# Substitutions in a nanobody directed at a DUF5615 family PIN-like protein

The nanobody covered a β-strand and the neighbouring helices and loops of a DUF5615 family PIN-like protein from an uncultured Jannaschia species. This surface offered backbone groups for hydrogen bonding, along with a mixture of small, hydrophobic and charged side chains.

Target sequence: MKLLFDQNLGHRLPLRLADLFPGSTQVRLIDLDRAPDTDIWENAAQEGFAIATRDVDLAEIATLRGAPPLVVWLRGGNSSTAAVEAALRARYVDIVAAEESGAACVEVWW

Starting nanobody: EVQLQASGGGLVQAGGSLRLSCAASGSIFDIKYMAWYRQSPGKERELVAKSLSGSTDYADSVKGRFTISNDAAKNTVDLQMNSLKPEDTAVYYCNALYREYGPGYILQYNVWGQGTQVTVSS

Predicted complex (target, then binder):
Amino acid sequence: MKLLFDQNLGHRLPLRLADLFPGSTQVRLIDLDRAPDTDIWENAAQEGFAIATRDVDLAEIATLRGAPPLVVWLRGGNSSTAAVEAALRARYVDIVAAEESGAACVEVWW
Amino acid sequence: EVQLQASGGGLVQAGGSLRLSCAASGSIFDIKYMAWYRQSPGKERELVAKSLSGSTDYADSVKGRFTISNDAAKNTVDLQMNSLKPEDTAVYYCNALYREYGPGYILQYNVWGQGTQVTVSS
């Protein structure tokens, strides 16, 4: 599975996680960093991304519209790139299983 | 897997009332988001009523006539339909948010019940 990271997450995360989430990118790298959340949602659905975000509004769109795409809602207090990477690695199996089972959202905290 | 069971449909004369009920299986179901949709033959499924964290919203065509309510103890959502019109004839579907809890994560699923037929005769 591949992730689309929102603008508030480190822009190096796609490269750092390329072993588990190959083909990932960040909204700034595809010129969506100022797009409305609904446009980000639609792009992710069209391009086969799951969305990684700290934004409650994207998580709410997920719960109302359902999968696809899966929204990985990152709720940890430490938002450093290293902490976010560690959290995604720690929950990789659970995140993949969530997508395979058709979950709309997986909330993750650390 | 959580299942939704919709009931309460039937035949009613115009001006009459029906109450639809949607029961959820399992006690782990978090009823923060619940909705009723309807679909007439040849048309797309449309939202009728939703409840999100206690806030309700209705399609313009049913405002003042339909009321969504929930019973968290029973894991049900109900749709009270008053002053029914022939235009309300459709298959009605309930929809809810299901949550599964794990260590350090929560999964959220958008789940659907089987439809219940409502027929309003003139």
């Amino acid at each position: 599975m591949k992730l689309l990271f929102d603008q508030n997450l480190g822009h190096r995360l796609p490269l750092r996680l390329a072993d588990l989430f190959p083909g990932s990118t960040q909204v700034r790298l595809i010129d969506l960093d100022r797009a409305p959340d609904t446009d980000i949602w639609e792009n992710a659905a069209q391009e086969g991304f799951a969305i990684a975000t700290r934004d409650v509004d994207l998580a709410e769109i997920a719960t109302l519209r359902g999968a696809p795409p899966l929204v990985v809602w990152l709720r940890g207090g430490n938002s450093s790139t290293a902490a976010v990477e560690a959290a995604l690695r720690a929950r990789y199996v659970d995140i993949v299983a969530a997508e395979e089972s058709g979950a709309a959202c997986v909330e993750v905290w650390w | 897997e959580v299942q939704l069971q919709a009931s309460g449909g039937g035949l009613v004369q115009a001006g009459g009332s029906l109450r639809l009920s949607c029961a959820a299986s399992g006690s782990i179901f978090d009823i923060k988001y619940m909705a009723w949709y309807r679909q007439s033959p040849g048309k797309e499924r449309e939202l009728v009523a939703k409840s999100l964290s206690g806030s309700t919203d209705y399609a313009d065509s049913v405002k003042g006539r339909f009321t969504i309510s929930n019973d968290a103890a029973k894991n049900t959502v109900d749709l009270q339909m008053n002053s029914l019109k022939p235009e309300d004839t459709a298959v009605y579907y309930c929809n809810a948010l299901y949550r599964e809890y794990g260590p350090g994560y929560i999964l959220q699923y958008n789940v659907w019940g089987q439809g219940t037929q409502v027929t309003v005769s003139s």

All structures and outcomes were computed, so statements about binding describe the quality of a predicted interface, untested by experiment. Residues are numbered sequentially along each chain rather than by an antibody scheme, and all substitutions were in the binder.

The starting design engaged the target through CDR3. Binder G104, I106 and Q108 formed backbone hydrogen bonds along the target segment from A104 to W109. Between them, binder Y105 lay against target R91, D94 and V106, and binder L107 against target A98 and V106. Binder L97, P103, Y109 and N110 contacted the surrounding helices and loops. Each trial was compared with the working design, the best obtained up to that point.

## Trial 1: Y105S+N110F

Y105S+N110F sharply decreased predicted affinity, and the starting sequence remained the working design. Binder Y105 had rested on target R91, D94 and V106, while binder N110 had hydrogen-bonded to the backbone of target T63. The variant could not be placed reliably on the target. Serine lacks the ring's packing surface and phenylalanine lacks the amide, so either substitution could have been responsible.

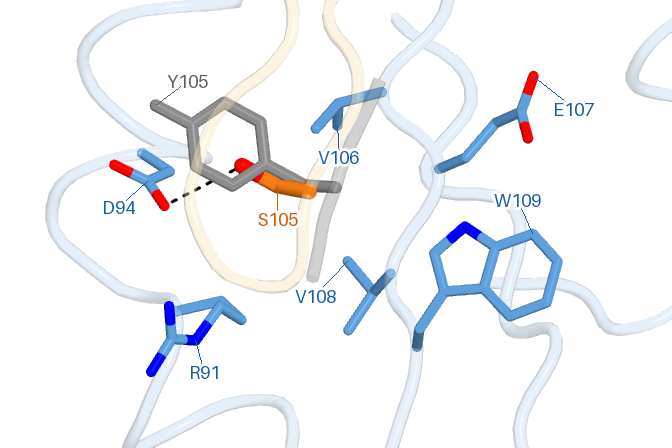
Binder Y105S, with the old side chain in gray and the new one in orange, near target residues in blue, including R91, D94 and V106. The close-ups each come from a single predicted structure, whose polar contacts are dashed; a bond that most other predictions lack is treated as absent in the text.

## Trial 2: Q108F

With Q108F, predicted affinity increased, and the substitution entered the working design. The glutamine had packed against target C105 and hydrogen-bonded to target E107. Phenylalanine gave up that bond but reached target T63 as well as C105, keeping the backbone bonds to target A104 and C105. Elsewhere, binder Y105 gained contact with target V108, and binder N110 gained a hydrogen bond to the backbone of target L64. A broad nonpolar ring probably suited the threonine methyl group and cysteine side chain better than an amide did.

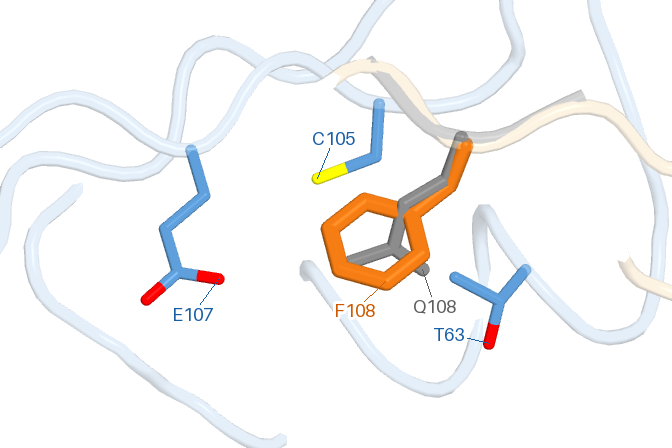
Binder Q108F with target T63, C105 and E107.

## Trial 3: Y105V

Y105V caused a large decrease in predicted affinity and was discarded. In the working design, the tyrosine hydrogen-bonded to target D94 and lay across target D94, V106 and V108. Valine yielded no dependable model of the complex. Although it is hydrophobic and favors extended backbones, it was probably too short to span this patch between helix and strand.

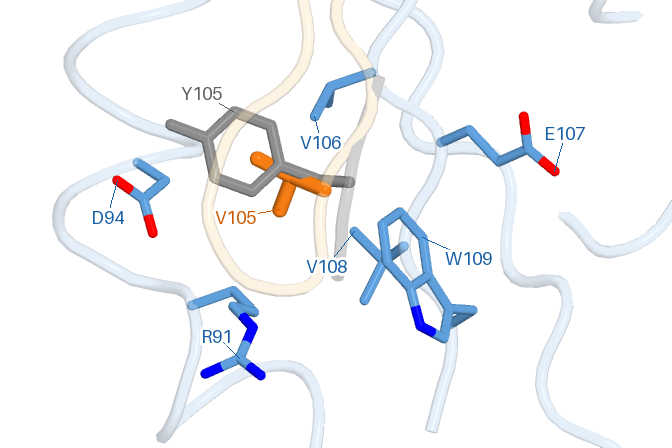
Binder Y105V beside target D94, V106 and V108.

## Trial 4: P103R+Y105R

After P103R+Y105R, predicted affinity decreased steeply, and neither substitution was kept. The backbone of binder P103 had hydrogen-bonded to target R91, next to the patch covered by binder Y105. No convincing binding mode emerged. Arginine might have paired with target D94, but added positive charge near target R91 and the target valines may have been unfavorable.

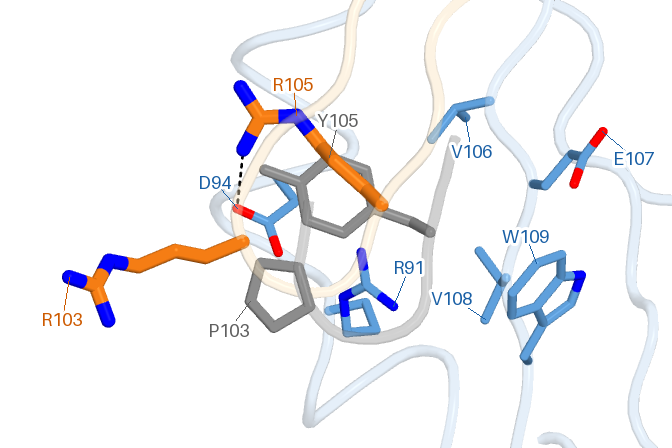
Binder P103R+Y105R near target R91, D94, V106 and V108.

## Trial 5: Y109I+N110S

The pair Y109I+N110S greatly decreased predicted affinity and was dropped. Binder Y109 had hydrogen-bonded to target S101 and covered target S101, G102 and A103. Binder N110 had bonded to the backbone of target T63 and L64. The variant's position on the target was uncertain, though both new side chains were smaller and may have fallen short of those partners.

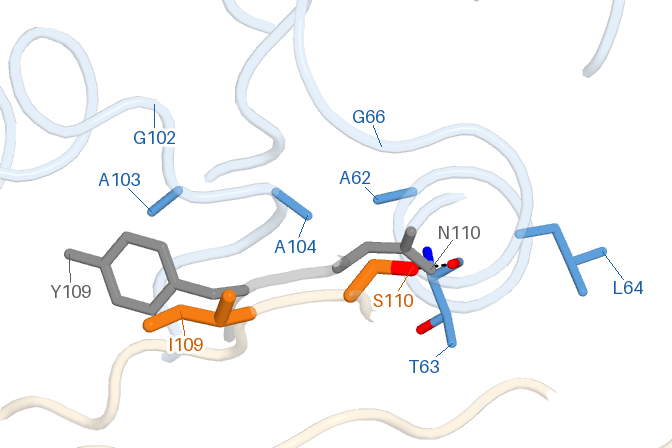
Binder Y109I+N110S with target T63, L64, G66, G102 and A103.

## Trial 6: P103Y+Y105M

For P103Y+Y105M, predicted affinity decreased, leaving the working design unchanged. Binder Y103 packed against target D94, A97 and A98, and binder M105 against target R91, D94, I95 and V106, without the former hydrogen bond to D94. The bond to target R91 shifted from the backbone of binder residue 103 to that of G104, which lost its pairing with target W109. The new helix contacts apparently did not make up for these losses.

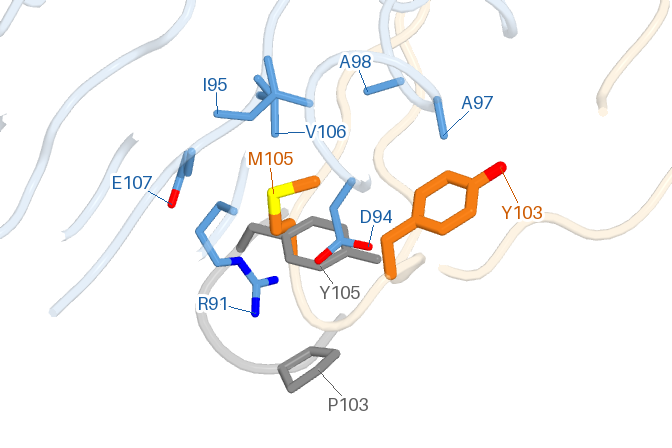
Binder P103Y+Y105M with target R91, D94, I95, A97, A98 and V106.

## Trial 7: L97M+Y109R

L97M+Y109R brought a large decrease in predicted affinity and was set aside. Binder L97 had touched target T63, and binder Y109 had covered target S101 to A103. The model was too uncertain to assign new contacts. Replacing a flat ring with a flexible, charged chain was the more drastic change, but its effect was not isolated.

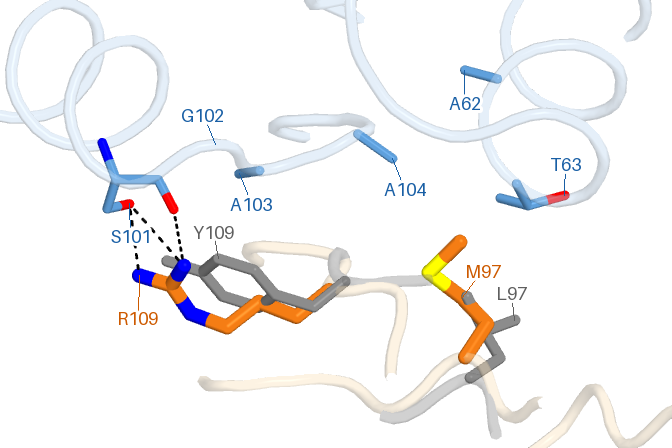
Binder L97M+Y109R near target T63, S101, G102 and A103.

## Trial 8: G104L

G104L decreased predicted affinity and was not retained. Leucine preserved the backbone hydrogen bond with target W109 and added packing against that residue, so the contacts did not explain the result. Glycine may have allowed a loop conformation that was less comfortable for leucine.

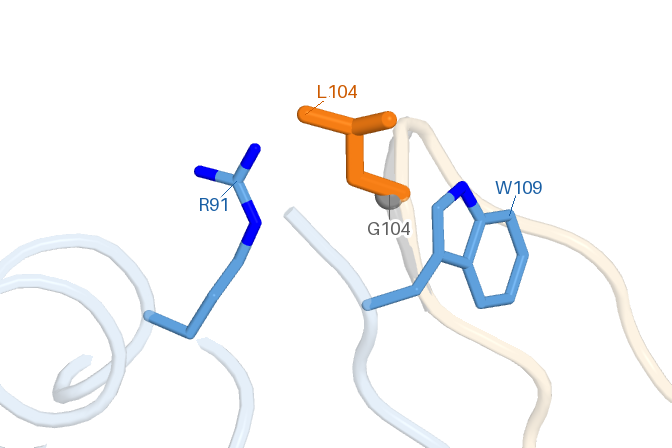
Binder G104L with target R91 and W109.

## Trial 9: K32Y+M34R

With K32Y+M34R in CDR1, predicted affinity increased greatly, and both substitutions joined Q108F in the working design. Neither original residue had made persistent contact with the target. Afterwards, binder Y32 only grazed target T63, and binder R34 still had no stable partner there. Direct contacts therefore did not account for the gain. An effect on the support or positioning of CDR3 was possible, and neither substitution could be credited alone.

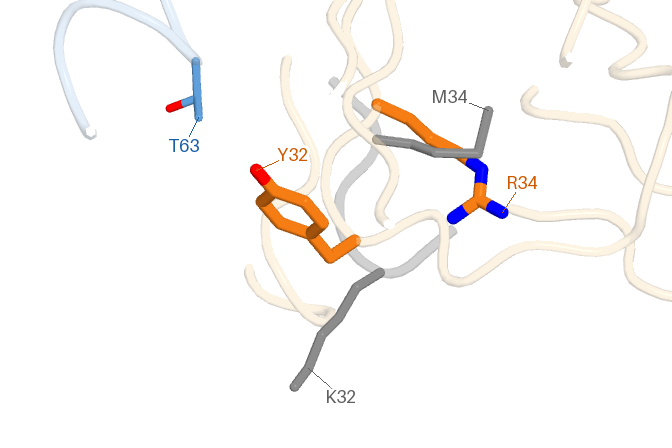
Binder K32Y+M34R shown with target T63.

## Trial 10: L97E+Y109F

L97E+Y109F decreased predicted affinity by a wide margin and was rejected. Binder E97 still lay against target T63, and binder F109 still covered target S101, G102 and A103. However, the hydrogen bond to target S101 disappeared with the tyrosine hydroxyl, and binder N110 lost its bond to target L64. Both the missing bonds and the cost of partly burying a carboxylate may have contributed.

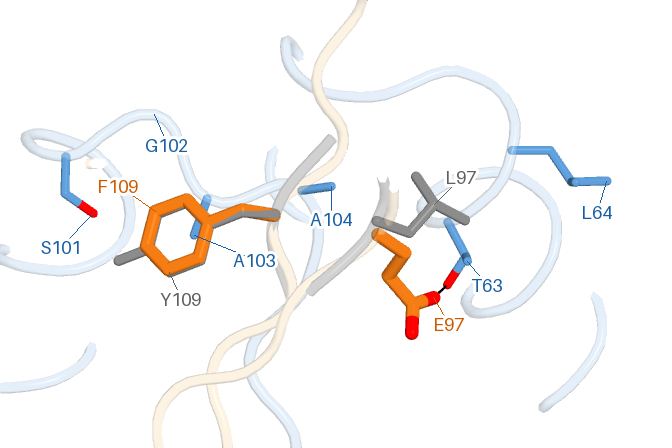
Binder L97E+Y109F with target T63, L64, S101, G102 and A103.

## Trial 11: F108P

F108P led to a steep decrease in predicted affinity, so phenylalanine stayed. Binder F108 had combined packing against target T63 and C105 with backbone bonds to target A104 and C105. The proline variant had no reliable placement. Proline lacks a backbone amide hydrogen and restricts the chain's geometry, so it probably disrupted strand pairing in addition to removing the aromatic contact.

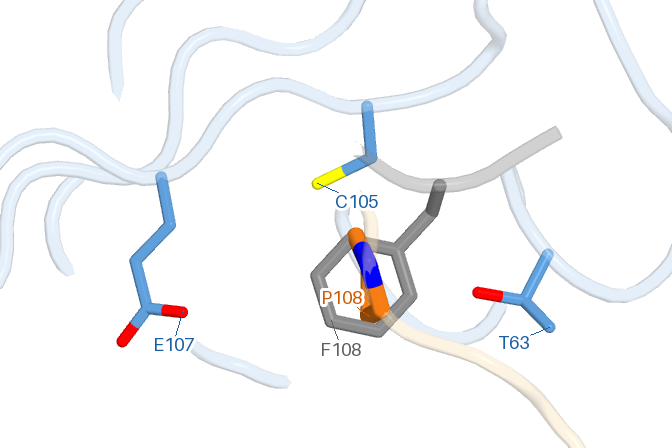
Binder F108P near target T63, C105 and E107.

## Trial 12: F108M

Following F108M, predicted affinity decreased, and the substitution was not adopted. Methionine kept the backbone bonds and the contacts with target T63 and C105, and also reached target W73 and E107. These wider contacts did not explain the decrease. A rigid ring may have fitted this surface at a lower entropic cost than a flexible chain.

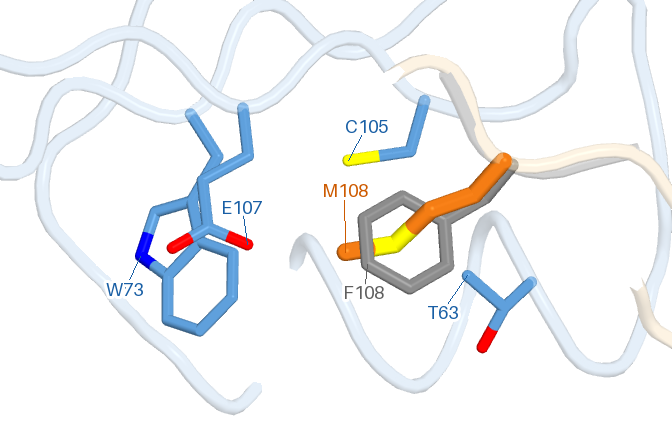
Binder F108M with target T63, W73, C105 and E107.

## Trial 13: P103K+N110R

P103K+N110R strongly decreased predicted affinity and was discarded. Binder P103 had bonded through its backbone to target R91, while binder N110 had bonded to target T63 and L64 and rested against target G66. No trustworthy complex was obtained. Lysine may have loosened the loop while placing like charge near target R91, and arginine may have been too long to reproduce the asparagine's bonds.

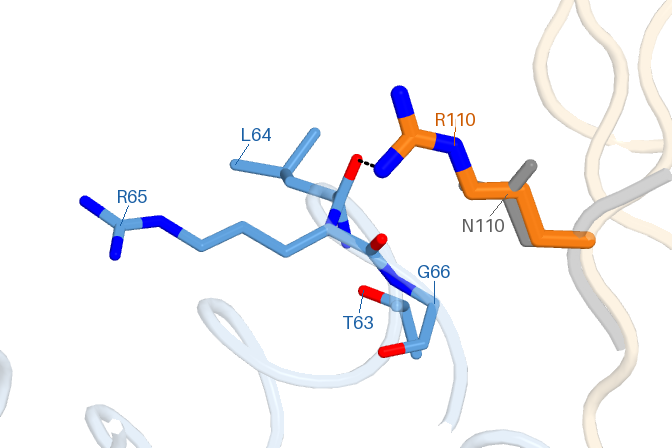
Binder N110R beside target T63, L64, R65 and G66.

## Trial 14: Y32R+P103F

With Y32R+P103F, predicted affinity decreased, and the working design stood. Binder R32 lost the tyrosine's marginal contact with target T63, whereas binder F103 kept the backbone bond to target R91. These small differences offered little explanation. The loss of proline's rigidity or of an indirect role for binder Y32 could have mattered.

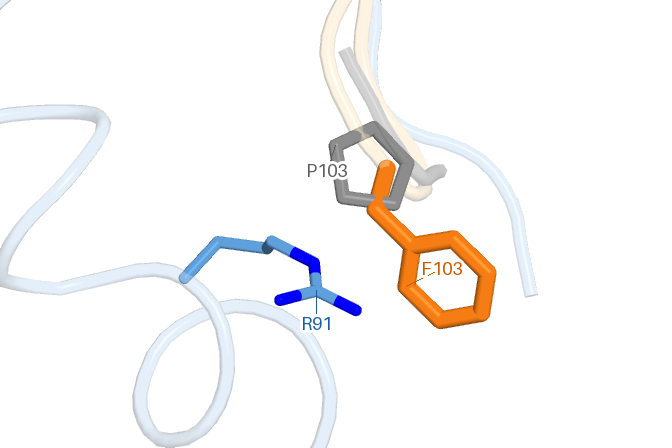
Binder P103F with target R91.

## Trial 15: G104R+Y105A

G104R+Y105A produced a large decrease in predicted affinity and was dropped. Binder G104 had paired with the backbone of target W109, and binder Y105 had covered target D94, V106 and V108. The new arrangement could not be established. The result was consistent with trials 3 and 8, in which shortening residue 105 and enlarging residue 104 of the binder were each unfavorable.

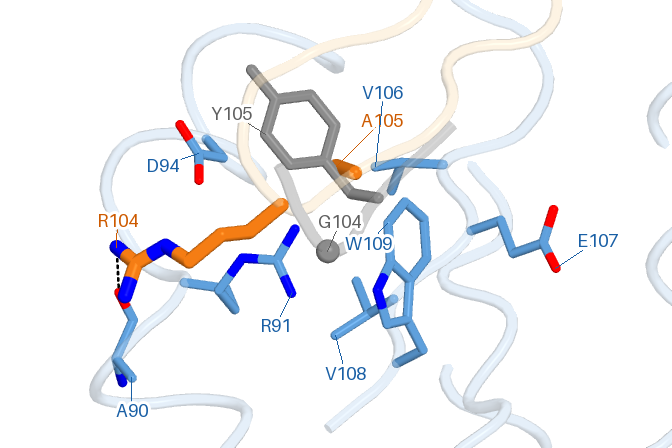
Binder G104R+Y105A near target R91, D94, V106, V108 and W109.

## Trial 16: L97Y+Y109H

After L97Y+Y109H, predicted affinity decreased sharply, and neither change was carried forward. The leucine had contacted target T63 and the original tyrosine target S101 to A103, but the variant lacked a well-defined binding mode. Binder Y97 may have crowded its site, while histidine, though aromatic and polar, may have lacked the reach to bond with target S101.

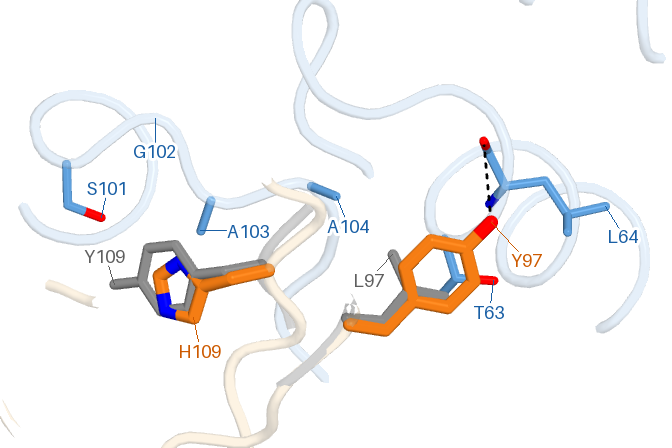
Binder L97Y+Y109H with target T63, S101, G102 and A103.

## Trial 17: Y105L+Y109V

Y105L+Y109V greatly decreased predicted affinity and was rejected. The substitutions removed the rings covering target D94, V106 and V108 on one side and target S101 to A103 on the other. The resulting complex was too uncertain to interpret. Hydrophobic character alone appeared insufficient to replace the two tyrosines.

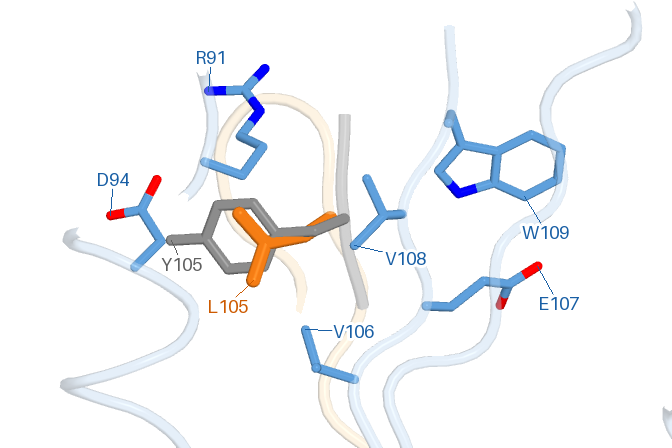
Binder Y105L beside target D94, V106 and V108.

## Trial 18: Y109I

Y109I on its own caused a large decrease in predicted affinity and was not kept. Isoleucine retained contact with target A103 but lost the hydrogen bond to target S101 and the packing against target S101 and G102. Binder N110 also lost its bond to target L64, although binder Y105 regained one to target D94. This single substitution suggested that the site depended on tyrosine's flat surface, its hydroxyl or both.

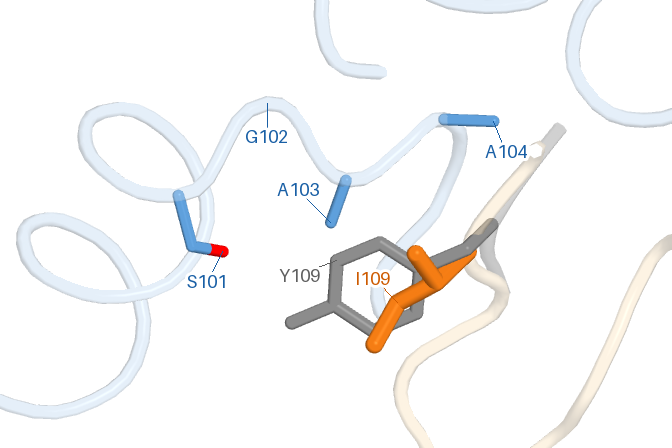
Binder Y109I with target S101, G102, A103 and A104.

## Final design

The best design was Q108F+K32Y+M34R, obtained in trial 9. Its predicted affinity was greatly increased over that of the starting nanobody, and its interface was modelled with moderate confidence.

Final nanobody: EVQLQASGGGLVQAGGSLRLSCAASGSIFDIYYRAWYRQSPGKERELVAKSLSGSTDYADSVKGRFTISNDAAKNTVDLQMNSLKPEDTAVYYCNALYREYGPGYILFYNVWGQGTQVTVSS

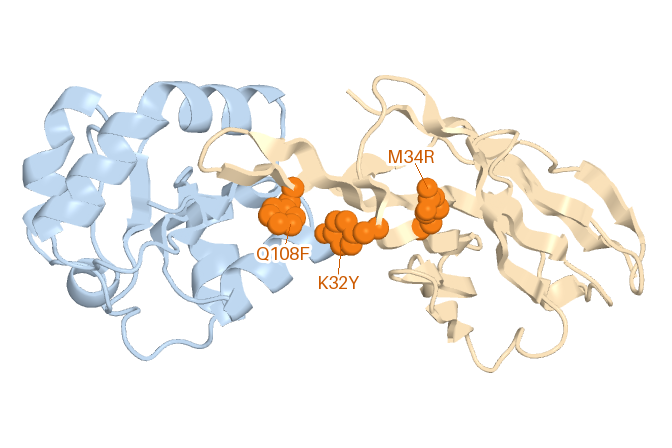
The final complex, with the target in pale blue, the binder in pale orange and the side chains that differ from the start as orange spheres.

## What the target wants from a binder

The predictions favored an extended CDR3 that paired with the target strand through the backbone of binder residues 104, 106 and 108, with aromatic side chains covering the adjacent surface. Tyrosine was preferred at binder position 105, over target D94, V106 and V108, and at binder position 109, where it covered a patch of small residues and hydrogen-bonded to target S101. At binder position 108, phenylalanine suited target T63 and C105 better than glutamine or methionine did.

Around this core, the favored binder kept glycine at 104. It also kept L97, P103 and N110, although these were changed only in pairs, and the hydrophobic I106 and L107, which were never varied. The CDR1 pair Y32 and R34 was strongly favored despite little direct contact.

The predictions argued against proline within the paired strand, a bulky residue at binder position 104, and short aliphatic replacements for either CDR3 interface tyrosine. Every variant that added charge to CDR3 also fared worse, though each carried a second substitution. Extra contacts alone did not ensure higher predicted affinity: the favored designs preserved backbone pairing and aromatic packing together.